Biochemist: The target is the co-chaperone protein HscB homolog from Thioalkalivibrio: MNDPFEQFDLPVAFEVDRQQLDERFRRLQAELHPDRFVRQGDQARRMAAAVAADVNEAYAILGDDYRRALHLLERTGVAFDPERDTSQNIEFIEAQIEWRERMEEAAAARDGAALEAAGEELEQARAEARAKVADALKDPAAPAPEAKDRVLELRFFDRLLDELKRTRQNLARG

The starting minibinder is: SSSEDEEEDLALLPILAKAVLRVLVKELSESSSSDDDDDDEDDEVAAAIAVLAVLAKSVLRRR

Computed backbone of the complex, before any changes:
């Protein structure tokens, strides 16, 4: 099992030093560039490429709030089906319905200003969801009981923000 | 020159060495499930050593 925190020699925590992570990634990729191994033959170049791909995957996990939080929960043995699981927080379920209705109404009306306002409020709601994840995972060895729900709520906001970007792009086209 | 940059550069070598070892172990595990003879495993070990040598030389030279 690959532990991305160990791969980058970083403390196991939800909050990461992004500057240190990004700098280590840049330096690792520079050292692993296949041009550096041309003289060592095809097998050495393939090995270096495999190492680079492994580093890329670990970087992608650590660099994304949702993926990093999911990894921390999985470290503790929490059973998790991200394709089927949804948050069981009732206040969140109600908010989810309201967000979707608001976005659908603004999109149907082709109301760019309403979509922009929804986007700004959605970014704030995501920041609040992220803070709740950080609190629930402040001791990653002993996540709070609600941690799974908070991580799933963060995923919802990430997905909704992606959907909003696509909707706004479609309005700009036509 | 900055001693902090030199310390961060030296920290890369253990990270790189562990990464090469992890990939080597994974590839050896996959190779051992094959009907092929031990030559593939020797080649994988030789490749890992070659990669580590290049990485060590590069990191130590970049002071």
């Amino acid at each position: 099992m690959n532990d991305p925190f160990e791969q980058f020699d970083l403390p196991v925590a939800f909050e990461v030093d992004r500057q240190q992570l990004d700098e280590r990634f840049r330096r690792l990729q520079a050292e692993l560039h296949p041009d550096r191994f041309v003289r060592q033959g095809d097998q050495a170049r393939r090995m270096a490429a495999a190492v680079a791909a492994d580093v890329n995957e670990a970087y992608a996990i650590l660099g994304d709030d949702y993926r990093r939080a999911l990894h921390l929960l999985e470290r503790t043995g929490v059973a998790f089906d991200p394709e089927r699981d949804t948050s069981q927080n009732i206040e969140f379920i109600e908010a989810q319905i309201e967000w979707r209705e608001r976005m659908e109404e603004a999109a149907a009306a082709r109301d760019g200003a309403a979509l922009e306002a929804a986007g700004e409020e959605l970014e704030q709601a995501r920041a609040e969801a992220r803070a709740k994840v950080a609190d629930a995972l402040k001791d990653p060895a002993a996540p709070a009981p609600e941690a799974k729900d908070r991580v799933l709520e963060l995923r919802f906001f990430d997905r909704l923000l992606d959907e909003l970007k696509r909707t706004r792009q479609n309005l700009a086209r036509g | 020159s900055s001693s902090e940059d030199e310390e961060e550069d030296l920290a890369l070598l253990p990270i790189l060495a562990k990464a090469v070892l992890r990939v080597l172990v994974k590839e050896l595990s996959e190779s051992s499930s094959s009907d092929d003879d031990d030559d593939d495993e020797d080649d994988e070990v030789a490749a890992a050593i070659a990669v580590l040598a290049v990485l060590a030389k590069s990191v130590l030279r970049r002071r």

Structural biologist: Every structure and outcome here comes from computation, and none has been checked by experiment.

Biochemist: Is V25E/D42E a predicted upgrade over the starting binder?

Structural biologist: No, it's a sideways move. Neither position, in helix 1 and helix 2 respectively, has a lasting target contact before or after, so the start remains the incumbent.

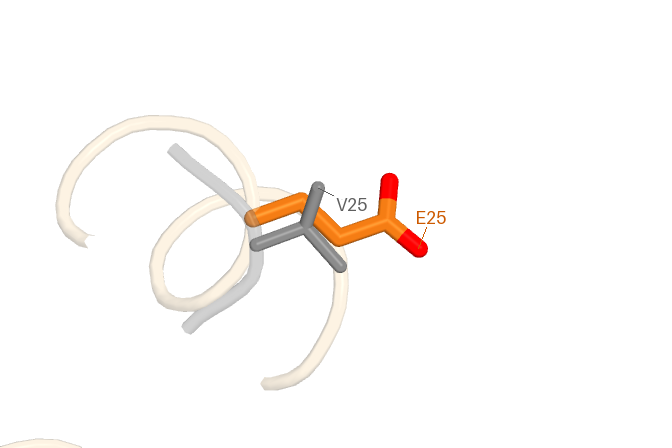
V25E, with no target residue near enough to draw; close-ups show old side chains in gray, new ones in orange and target residues in blue. Throughout, dashed lines are the polar contacts of just the one model drawn; only those that persist from model to model count as bonds in the text.

Biochemist: What's the verdict on A19G/K26R?

Structural biologist: Favourable: predicted binding improves, and this becomes the incumbent. In helix 1, position 19 skims target V51 either way. K26 has no stable partner, whereas R26 forms a salt bridge with target D54. Binder A47 and A48 also gain packing against target A44 and M47, respectively. Arginine's broad charged tip suits a carboxylate and may explain the gain, but neither substitution is isolated.

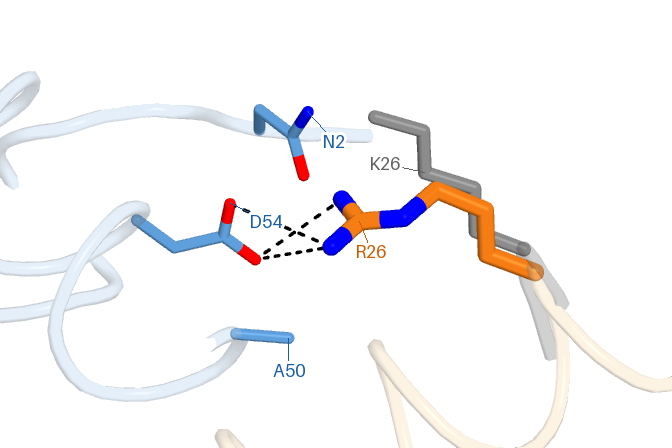
K26R with target N2, A50 and D54.

Biochemist: If E8S/D43Q were built, would it beat the incumbent?

Structural biologist: Probably not; they're predicted to be even. Serine in helix 1 gives up E8's salt bridge to target R24, which suggests that bridge is dispensable. Binder position 43 only brushes target Q43 in both designs.

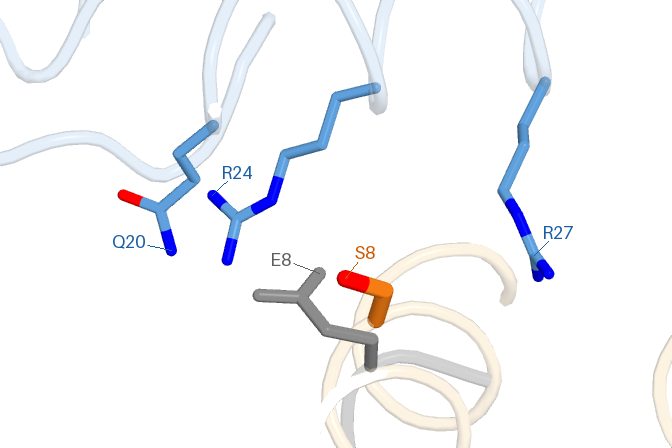
E8S with target Q20, R24 and R27.

Biochemist: Which should bind more tightly, L16F/A47I or the incumbent?

Structural biologist: The incumbent, by prediction. L16 in helix 1 nestles against target L28, E31 and L32, and phenylalanine loses L32. I47 in helix 2 adds target M47, but binder L12 and A50 lose contacts. The rigid ring may fit poorly, though either substitution could be responsible.

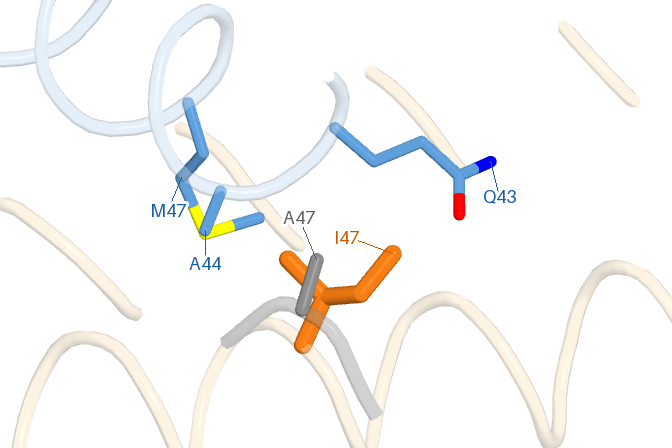
A47I with target Q43, A44 and M47.

Biochemist: Is R22S/E44S an upgrade?

Structural biologist: No, it's modelled as a sideways move. Shortening R22 in helix 1 reduces its packing against target N2 and Q7 to glancing contacts, while S44 in helix 2 gains a hydrogen bond to target Q43. These may cancel, or both matter little.

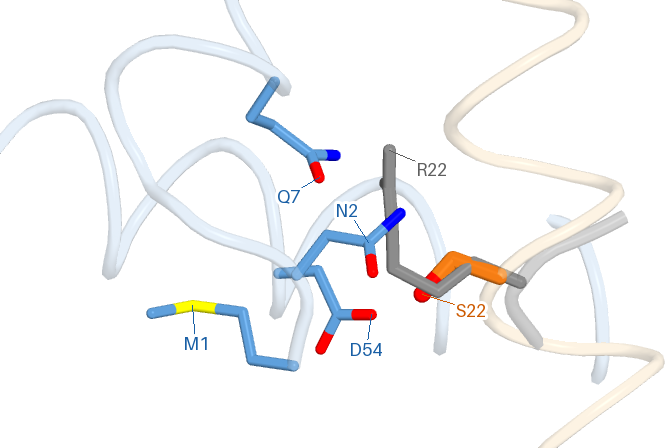
R22S with target M1, N2, Q7 and D54.

Biochemist: What's the call on E27W/E44I?

Structural biologist: Favourable, with tighter predicted binding, so both carry forward into the new incumbent. E27 in helix 1 only grazes target M47 and A50, whereas tryptophan lies against target R46 and M47. Its broad ring suits methionine and arginine's long stem. Position 44 stays marginal, and binder I15 and L24 lose some packing. W27 is the likelier contributor, though the pair is never separated.

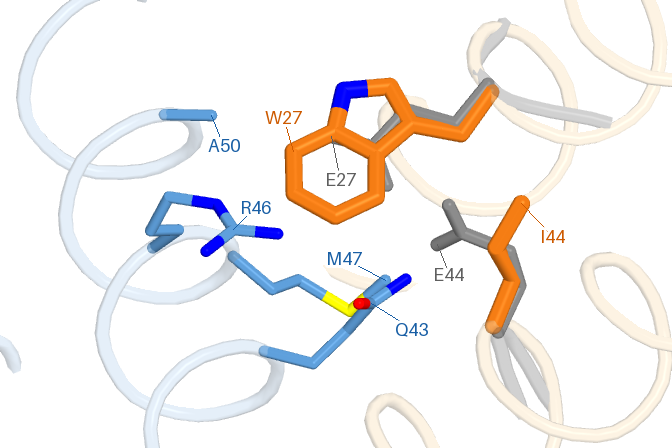
E27W/E44I with target Q43, R46, M47 and A50.

Biochemist: Would K18R/D43E outdo that incumbent?

Structural biologist: Probably not; the models put them level. R18 in helix 1 turns lysine's faint contact with target E6 into a hydrogen bond to its backbone, without evident benefit. Binder position 43 remains peripheral.

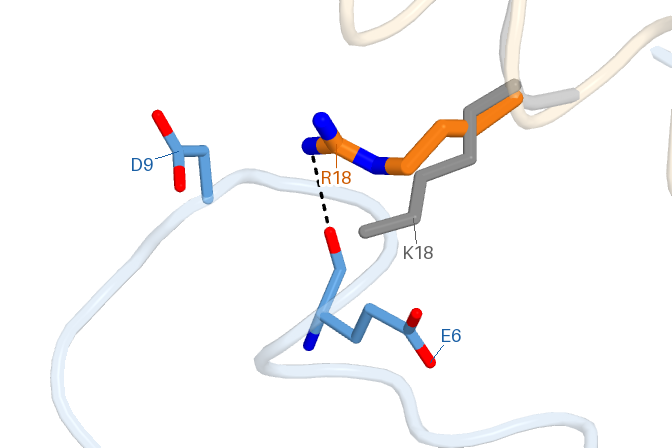
K18R with target E6 and D9.

Biochemist: Compare A11R/K57R with the incumbent: which binds better?

Structural biologist: Neither; they look equivalent computationally. Both positions start without steady partners. R11 brings positive charge near target R24, R57 just reaches target Q40, and binder I15 loses target F8. Neither arginine finds a complementary charge.

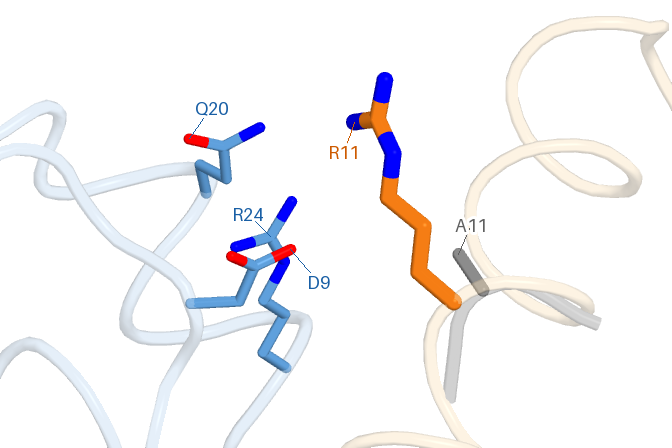
A11R with target D9, Q20 and R24.

Biochemist: Is E8P/L16Y a step up?

Structural biologist: No, it's a large predicted downgrade. Tyrosine, like phenylalanine, loses leucine's contact with target L32. Proline drops E8's slight contacts with target E23 and R27 and could also disturb helix 1, so the blame is unresolved.

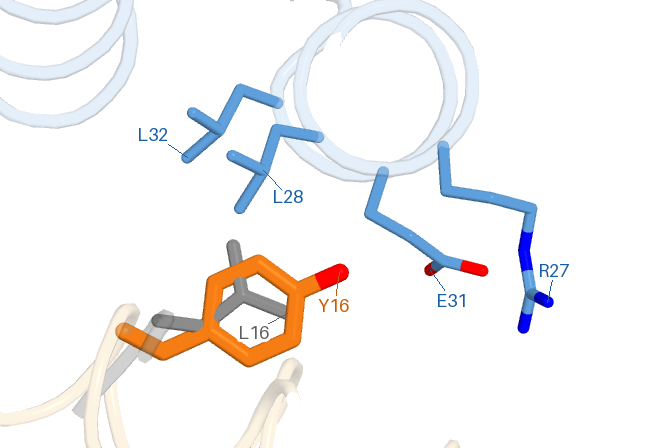
L16Y with target R27, L28, E31 and L32.

Biochemist: And the verdict on L16R/A47Y?

Structural biologist: Strongly unfavourable, with much weaker predicted binding. The variant cannot be placed reliably on the target, so its contacts are unknown. Plausibly a charge is unwelcome beside target L28 and L32, or tyrosine is too big for alanine's place against target Q43 and A44.

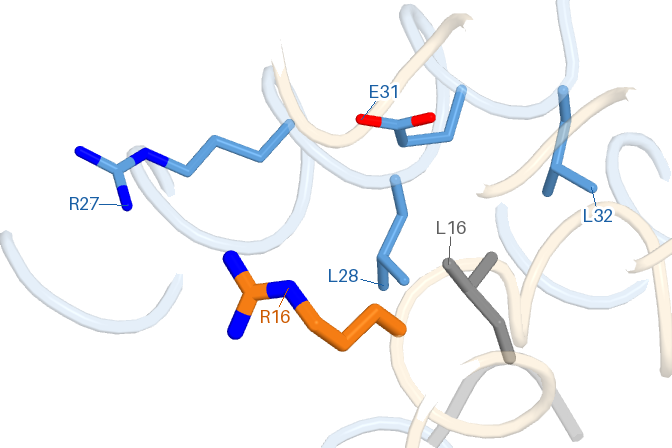
L16R, overlaid on the earlier design's pose, with target R27, L28, E31 and L32.

Biochemist: Would A48I/L55Q beat the incumbent?

Structural biologist: Probably not; it's predicted to fall far short. L55 in helix 2 rests against target E31, L32 and F37, and glutamine keeps only E31. A polar amide is a poor match for those hydrophobic side chains. I48 also loosens alanine's contact with target M47, so both may hurt.

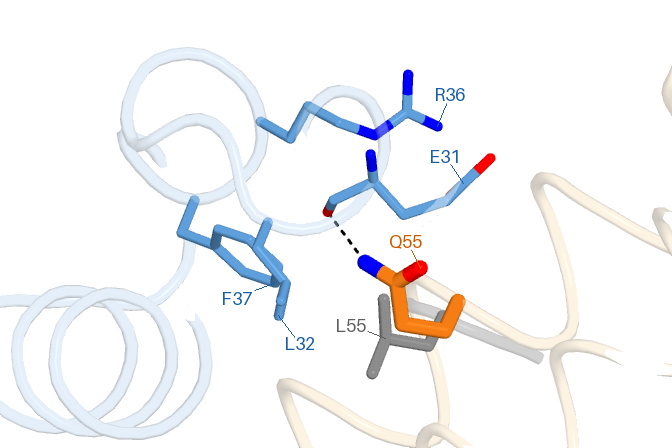
L55Q with target E31, L32, R36 and F37.

Biochemist: Which holds on more tightly, K18Y/L55R or the incumbent?

Structural biologist: The incumbent, according to the models. Y18 gains packing against target E6 and Q7. R55 forms a salt bridge with target E31, but abandons L32 and F37 and approaches the positive R27. Binder L16 and S58 also lose their hold on E31. The bridge apparently cannot replace the hydrophobic contact.

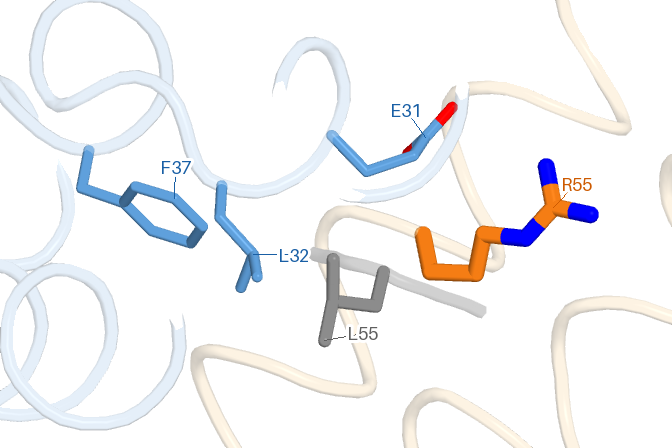
L55R with target E31, L32 and F37.

Biochemist: Is E8D/R26P an upgrade?

Structural biologist: No, it's a predicted downgrade. D8 gains a salt bridge to target R24, but P26 loses the one to target D54, and binder V51 slips off target M47. Proline lacks the backbone NH that a helix uses for hydrogen bonding, so distortion may add to the cost.

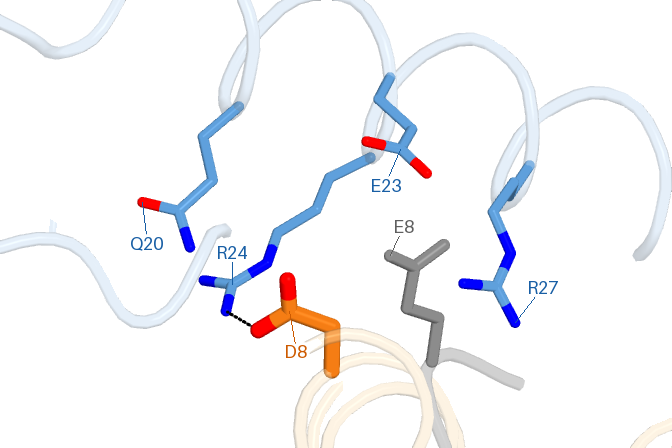
E8D with target Q20, E23, R24 and R27.

Biochemist: How does W27Y/V51G fare?

Structural biologist: Very unfavourably: computed binding is far weaker. The smaller ring keeps target M47 but loses R46. Binder V51 in helix 2 fills the space among target F37, A44 and M47, while glycine retains only a trace of contact with F37. It probably leaves a cavity and loosens the helix, though tyrosine may contribute too.

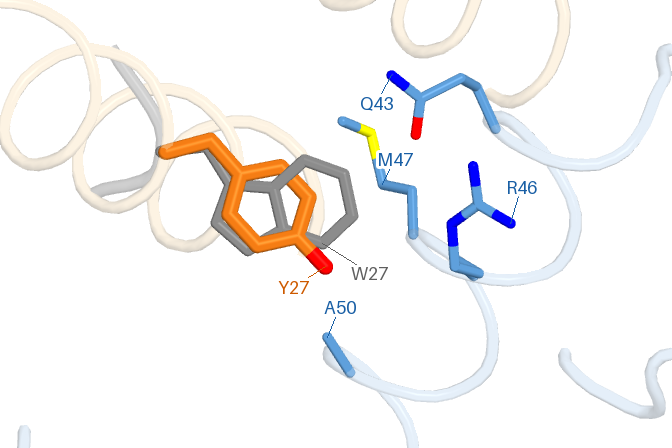
W27Y with target Q43, R46, M47 and A50.

Biochemist: If A47L/L55I were made, would it win?

Structural biologist: Probably not; a tie is predicted. L47 adds target M47 to alanine's contacts. I55 keeps target F37 but loses L32 and E31, while binder V59 picks up E31. Staying hydrophobic may be what makes this change at 55 tolerable, and 47 evidently has room beyond alanine.

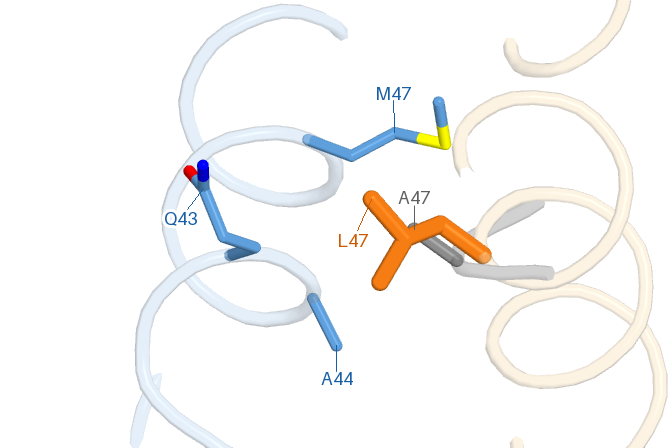
A47L with target Q43, A44 and M47.

Biochemist: Between K18Q/R62K and the incumbent, which binds better?

Structural biologist: Neither; their predicted binding is equivalent. Q18 grazes target E6 just as lysine does. K62, in the binder's tail, turns a slight contact with target E31 into a salt bridge, perhaps too exposed to count for much.

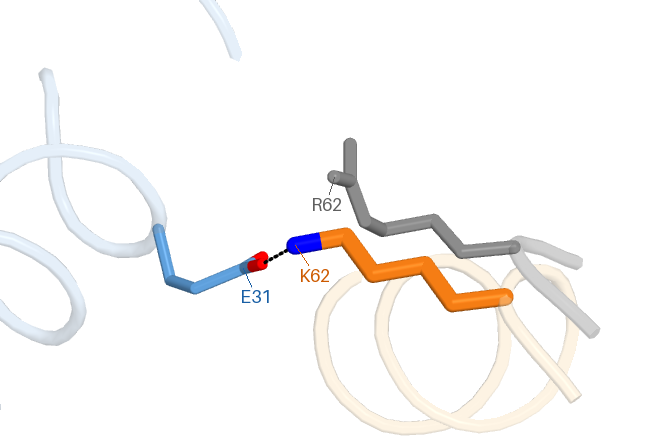
R62K with target E31.

Biochemist: Is V23W/A48V an improvement?

Structural biologist: No, it's a steep downgrade in the predictions. W23 in helix 1 keeps valine's partners, target M47, A50 and V51, and V48 still meets M47. However, binder W27 loses both target R46 and M47. The new ring may crowd it out a helical turn away, although branching at 48 is also suspect, given the A48I variant.

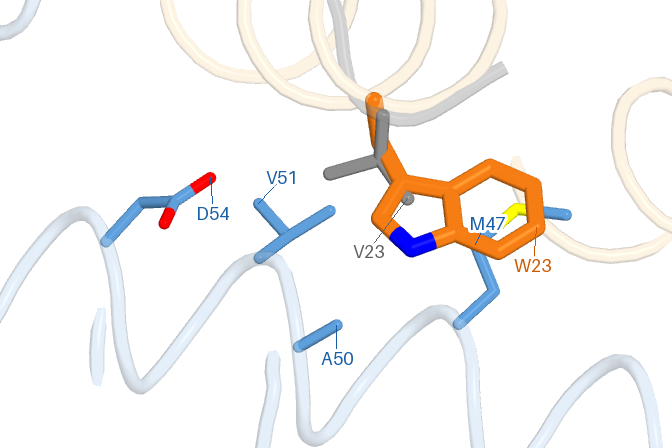
V23W with target M47, A50, V51 and D54.

Biochemist: What's the verdict on G19S/D43M?

Structural biologist: Neutral. Predicted binding is unchanged. S19 swaps glycine's light touch on target V51 for a hydrogen bond to target Q7, so glycine seems inessential. Methionine at 43 stays as peripheral as aspartate.

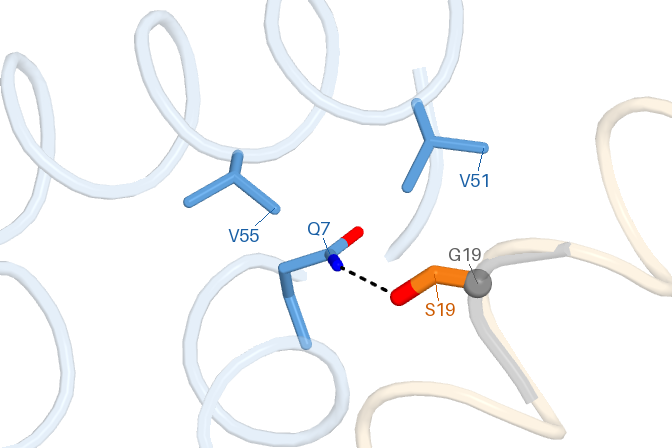
G19S with target Q7, V51 and V55.

Biochemist: Would L16I/V54I beat the incumbent?

Structural biologist: Probably not; it's expected to fall short. I54 in helix 2 preserves valine's contacts with target F37 and Q40. I16 loses target E31 and L32 and scarcely reaches L28. Isoleucine branches closer to the backbone than leucine, so shape is the likely problem.

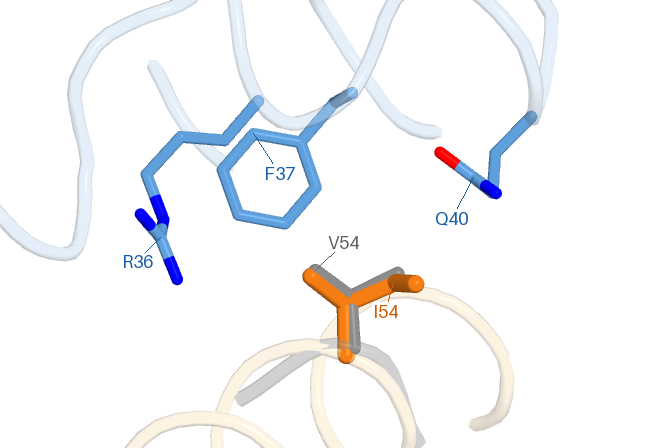
V54I with target R36, F37 and Q40.

Biochemist: Which design comes out best overall?

Structural biologist: The one carrying A19G/K26R/E27W/E44I, which has a confidently modelled interface and is predicted to bind better than the start: SSSEDEEEDLALLPILAKGVLRVLVRWLSESSSSDDDDDDEDDIVAAAIAVLAVLAKSVLRRR

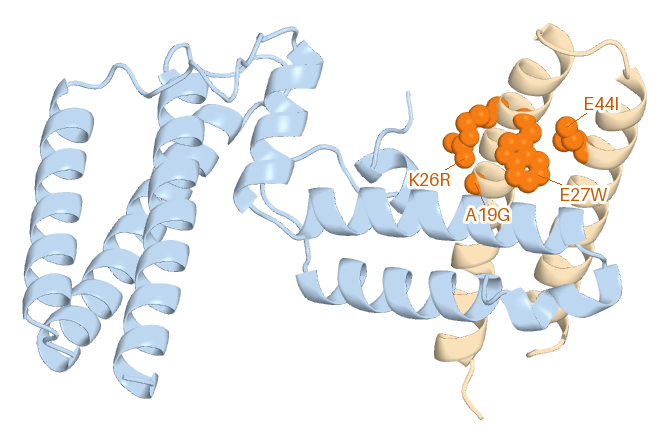
The whole final complex, with the target pale blue, the binder pale orange and side chains that differ from the start as orange spheres.

Biochemist: So what does this target want from a binder?

Structural biologist: The predictions favor well-fitted hydrophobic side chains from both helices, though the paired substitutions leave individual roles inferred. Around target L28, L32 and F37, they favor leucine at binder 16 and leucine or isoleucine at 55, supported by L12, I15 and V54. Around target M47, they favor valines at 23 and 51, alanine at 48 and tryptophan at 27. Binder R26 pairs with target D54, while binder D9 and S58 supply polar contacts with target R27 and with E31 and R36, respectively.

Avoid replacing L16, putting polar or charged residues at 55, enlarging 23 or 48, hollowing out 51, or introducing helical prolines. Extra hydrogen bonds and salt bridges at the rim, as at binder 18, 19 and 62, bring no predicted gain.